Minibinder mutations against a betaproteobacterial transcriptional regulator

Target, a transcriptional regulator from Betaproteobacteria: MKRPERERRTLPPDTSTPESVQLDVVEIGARIKRARAALGLTQDALAVLAGSPSKRGIQENESGNTMPGGQIIGTLVCAGVNANWLLTGEGSMLLAELQAATPTAPFETARLQLALEAVEEGLAATSRTMPPDKKAELILAVYDLLDDVDATSKGKILRLVKLAA

Starting binder: MSSVEDIIDLLEFLLSLAKAMGLPRAEARIRREIRRLRSRSRSRRSREERREALRALARAIFMLVWEAAERRR

All structures and effects described here came from computational prediction, and none was measured.

1. S2Y weakened predicted binding. Ser2, near the binder's N-terminus, had rested against the target's Val149. The tyrosine variant could not be placed reliably on the target, so its contacts offered no explanation. The mutation was dropped.

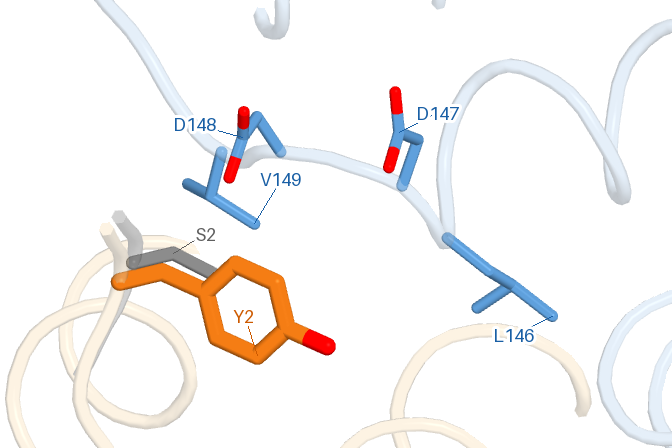
S2Y, overlaid on the earlier design's pose near target Asp148 and Val149, with the old side chain gray, the new one orange and target residues blue. Each close-up shows one of several predicted models, with close polar atoms joined by dashes; some don't hold up in repeat predictions, and the text doesn't count them.

2. R72K left predicted affinity about the same. Late in binder helix 3, lysine kept the arginine's contact with target Ala165 but lost its hydrogen bond to the backbone of target Gly40. That bond apparently mattered little, and the parent sequence stood.

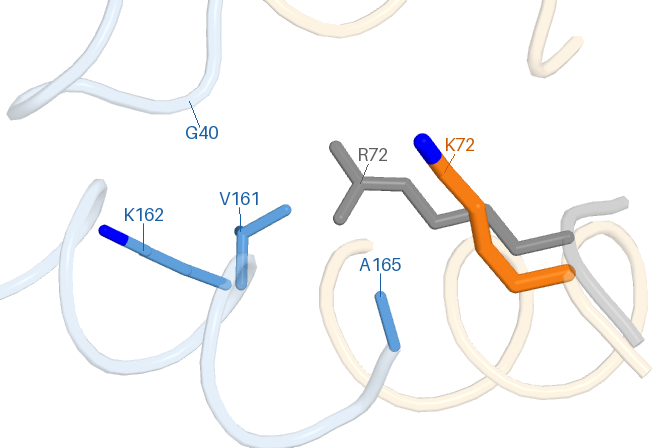
R72K near target Gly40 and Ala165.

3. F13T, M63Q and V65I together were disfavored by the calculation and set aside. In the binder, Phe13 had lain against target Lys154 and Leu158, Val65 had met target Leu160 and Val161, and Met63 had no regular partner. Losing the aromatic ring may have hurt, but the new binding mode was uncertain and no mutation could be singled out.

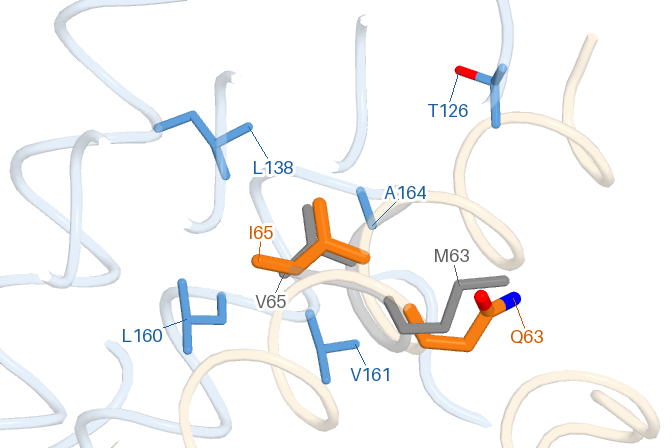
V65I and M63Q with target Thr126, Leu160 and Val161.

4. M1I made no appreciable difference to predicted binding and was not kept. Both residues only grazed target Asp148, as suits a peripheral position. The binder's Arg51 picked up a contact with target Leu114, to no evident benefit.

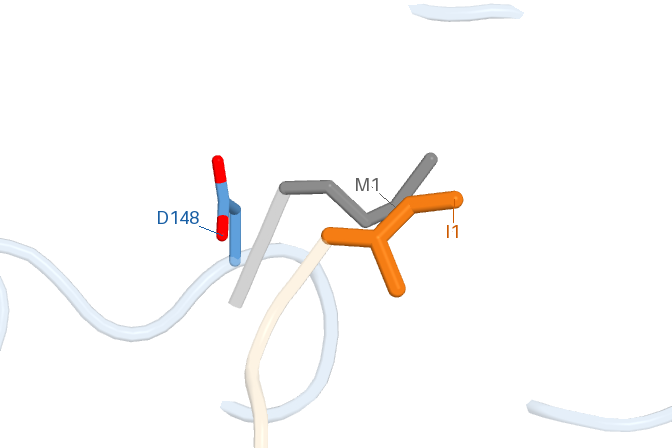
M1I beside target Asp148.

5. F13W increased predicted affinity and gave a new parent sequence. Tryptophan, on binder helix 1, retained the contacts with target Lys154 and Leu158 and also reached Ile157. The broader ring probably covered more of this largely nonpolar helix face, outweighing a lost contact between binder Leu64 and target Val161.

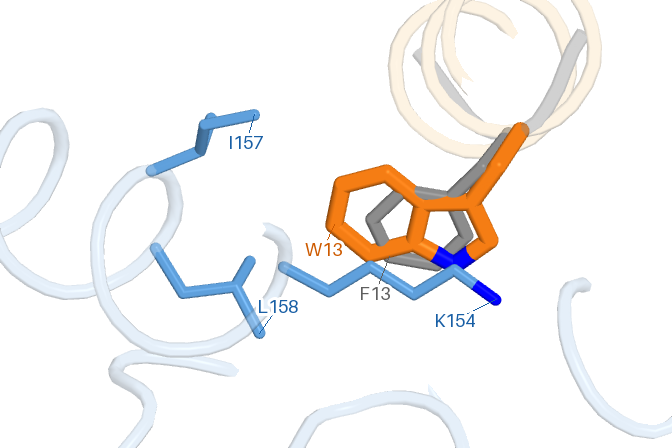
F13W with target Lys154, Ile157 and Leu158.

6. R72S was favored by the calculation and carried forward. In this parent sequence the arginine touched only target Ala165, as serine did afterward. Binder Leu64 regained target Val161, while binder Leu54, Ile61 and Val65 each lost some packing. These shifts did not explain the gain, though lysine's neutral result at step 2 suggested that a short or uncharged residue suited the position better.

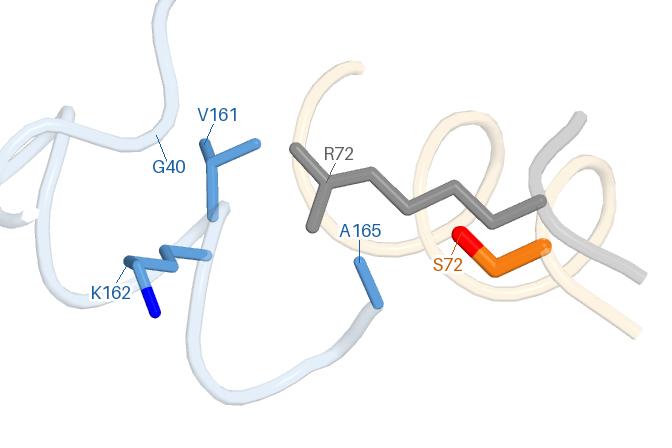
R72S near target Val161 and Ala165.

7. With F62V, predicted binding was stronger, and the mutation was retained. Phe62, in binder helix 3, had spanned the target's Val119, Gly122, Leu123 and Leu138, whereas valine sat against Ala118 and Val119. Binder Leu54 and Ile61 recovered their contacts with target Leu146 and Ile157, and binder Trp66 exchanged target Thr126 for Gly122. The smaller side chain may have let the whole helix settle more snugly.

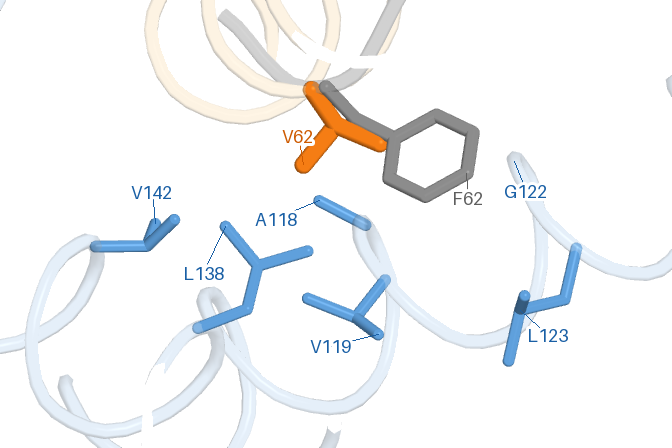
F62V among target Ala118, Val119, Gly122, Leu123 and Leu138.

8. L17I sharply decreased predicted affinity and was discarded. On binder helix 1, isoleucine kept the leucine's contact with target Leu158 and added Leu49, while binder Leu10 lost target Ser153. Those changes hardly accounted for so large a penalty. Branching at the beta carbon may have fitted poorly here, even at unchanged size.

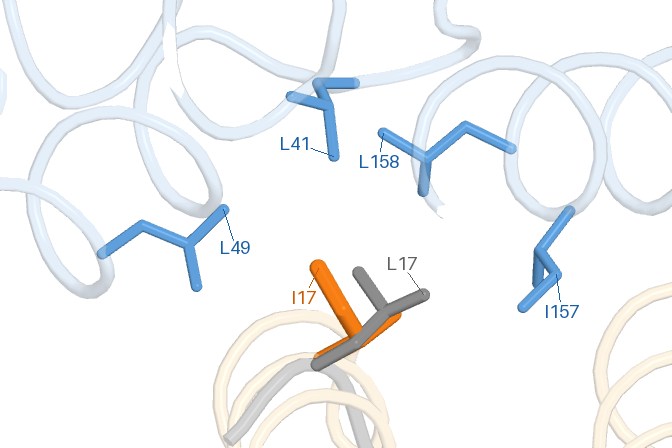
L17I with target Leu49 and Leu158.

9. L14I, W66L and R73Q together strengthened predicted binding, and all passed into the parent sequence. Binder Ile14 still met target Ile157. Binder Leu66 kept target Gly122 and Leu123 but gave up the tryptophan's reach to Arg128, Met130 and Leu138. Glutamine at the binder's C-terminus removed a positive charge close to target Arg128, plausibly easing repulsion. Elsewhere, binder Arg50 formed a salt bridge with target Asp148 and binder Met63 reached target Thr126, while binder Glu70 lost its bridge to target Arg128 and binder Leu54 left target Leu114. The credit could not be divided among the mutations.

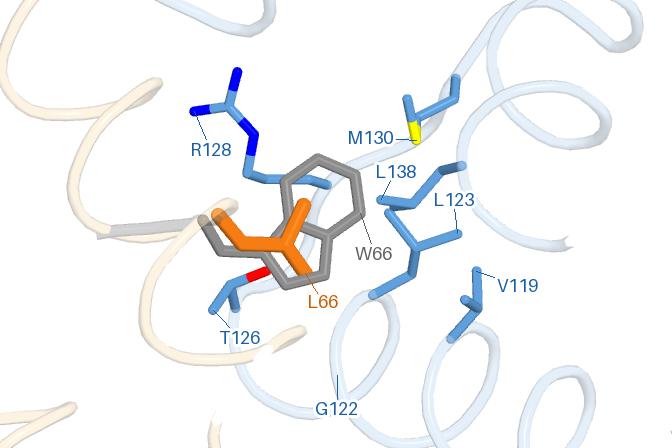
W66L with target Gly122, Leu123, Arg128, Met130 and Leu138.

10. I61Y was strongly disfavored by the calculation and went no further. Ile61, in binder helix 3, had nestled against target Leu145 and Ile157, and tyrosine extended to Ala141, Val142 and Leu160 as well. However, the salt bridge from binder Arg50 to target Asp148 disappeared, as did binder Ala69's contact with target Ala164. A bulky ring with a polar hydroxyl probably fitted this hydrophobic pocket badly and shifted the helix.

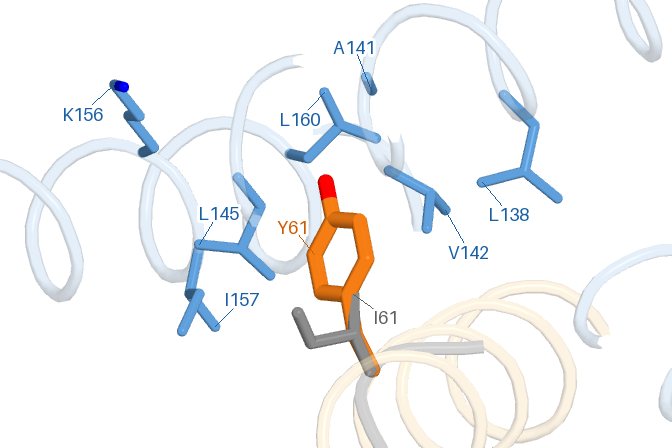
I61Y among target Ala141, Val142, Leu145, Ile157 and Leu160.

11. Predicted affinity fell with L10N, W13F and I61A, so the parent sequence stayed. Binder Asn10 hydrogen-bonded to the backbone of target Asp150 but lost the leucine's contacts with Ser153 and Lys154. Binder Phe13 kept the tryptophan's partners, while Ala61 only brushed target Leu145 and Leu160. A new salt bridge from binder Asp9 to target Lys154 came with the loss of the bonds from binder Ser2 and Arg50 to target Asp148. Reduced nonpolar packing was a likely cause, and step 5 had already favored tryptophan over phenylalanine, but the individual costs were unresolved.

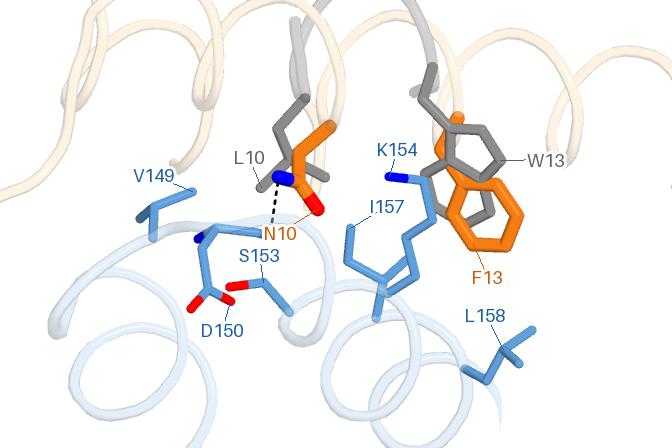
L10N and W13F with target Val149, Asp150, Lys154, Ile157 and Leu158.

12. The calculation was indifferent to R71A, which was not adopted. Neither side chain at this position in binder helix 3 engaged the target consistently. An added hydrogen bond from binder Ser2 to target Asp148 brought no clear gain.

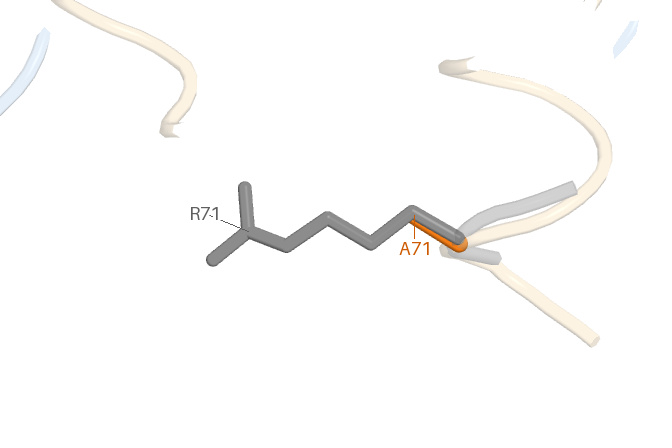
R71A, with no target residue close enough to be drawn.

13. L10V, L17I and R29N made predicted binding much weaker and were rejected. Binder Val10 held only target Val149, losing Ser153, Lys154 and Ile157, while binder Ile17 still touched target Leu158. Asn29, on binder helix 2, lacked the arginine's salt bridge to target Glu121, and binder Ser2 and Arg50 again lost their bonds to target Asp148. Since L17I alone had been very costly at step 8, it may have accounted for much of the decline.

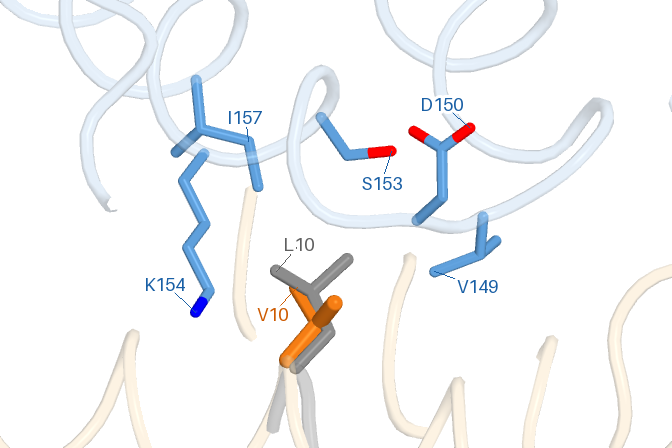
L10V with target Val149, Ser153, Lys154 and Ile157.

14. R29F left predicted affinity essentially unchanged, and the parent sequence kept its arginine. Phenylalanine broke the salt bridge to target Glu121 and found no lasting replacement. The bridge therefore seemed dispensable, perhaps because binder Arg59 also paired with that glutamate, and its loss was unlikely to explain step 13.

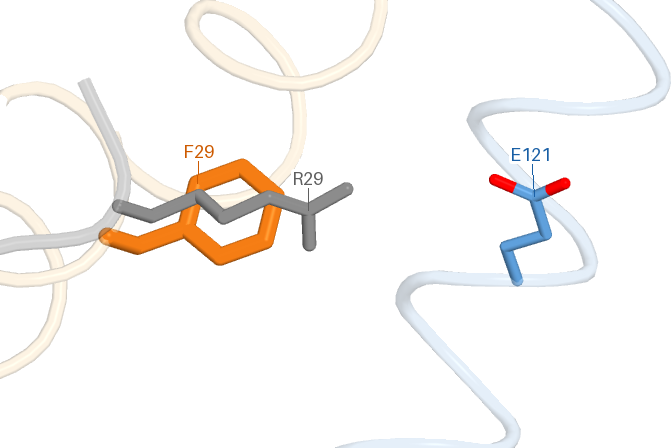
R29F near target Glu121.

15. Predicted affinity decreased steeply with I61E, A69L and S72T, and none was kept. Binder Leu69 and Thr72 still met target Ala164 and Ala165, respectively. Binder Glu61 stayed against target Leu145 but traded Ile157 for Leu160. Burying a carboxylate among leucines is usually expensive, which made I61E the likeliest cause, although it was not tested alone.

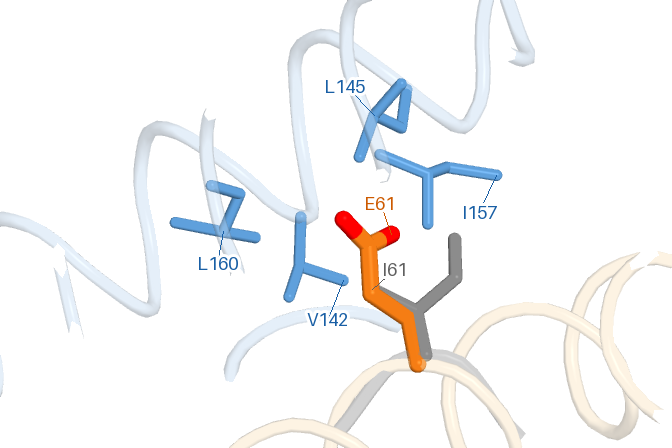
I61E among target Val142, Leu145, Ile157 and Leu160.

16. A20V, A58R and L66Q were heavily disfavored by the calculation and left out. Binder Ala20 had fitted against target Ala45, Val48 and Leu49, binder Ala58 against target Leu146, and binder Leu66 against target Gly122 and Leu123. The variant had no dependable modelled placement. Crowding at the alanine sites and added polarity against nonpolar surface were both plausible causes, but could not be separated.

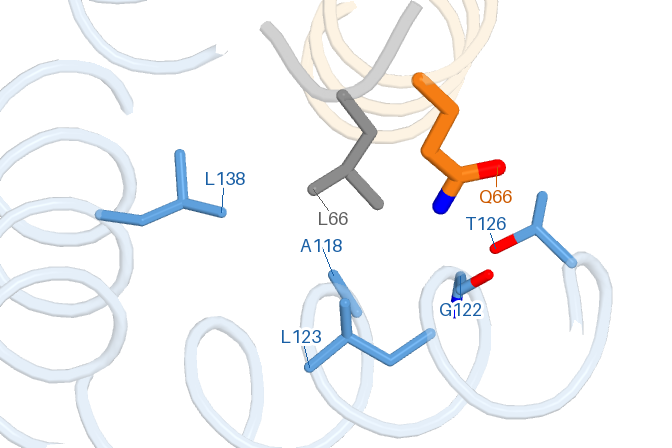
L66Q near target Gly122, Leu123 and Thr126.

The best design emerged at step 9 and carried F13W, L14I, F62V, W66L, R72S and R73Q. Its interface was modelled with confidence, and its predicted binding was far stronger than that of the starting binder.

Final binder: MSSVEDIIDLLEWILSLAKAMGLPRAEARIRREIRRLRSRSRSRRSREERREALRALARAIVMLVLEAAERSQ

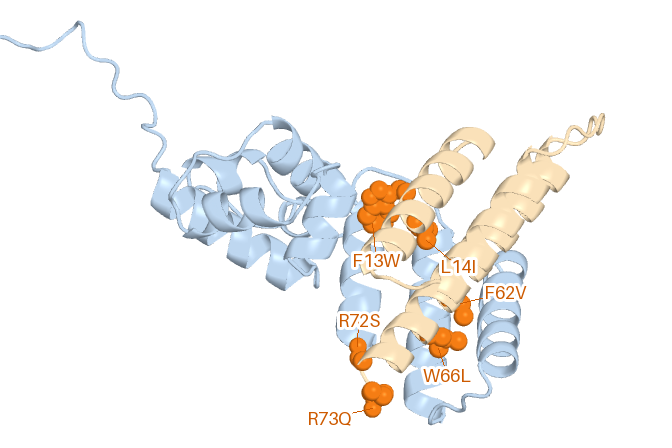
The final complex, with the target pale blue, the binder pale orange and side chains that differ from the start shown as orange spheres.

Overall, the predictions favored a closely fitted nonpolar face formed by binder helices 1 and 3. On helix 1, they favored tryptophan at position 13 over the target's Lys154, Ile157 and Leu158, and leucine at 17 against target Leu158. On helix 3, they favored isoleucine at 61 against target Leu145 and Ile157, valine at 62 against target Ala118 and Val119, and a small serine at 72. Evidence from combined mutations alone supported the binder's Leu10, Ile14 and Leu66, its small Ala20 and Ala58, and an uncharged residue at 73 near target Arg128.

The changes to avoid were isoleucine at binder position 17, tyrosine at 2 or 61, and probably charged, polar or undersized residues in the hydrophobic core. Binder positions 1, 29 and 71 tolerated the substitutions tested singly. Touching more target residues was no guarantee of stronger predicted binding, and shape appeared to matter more.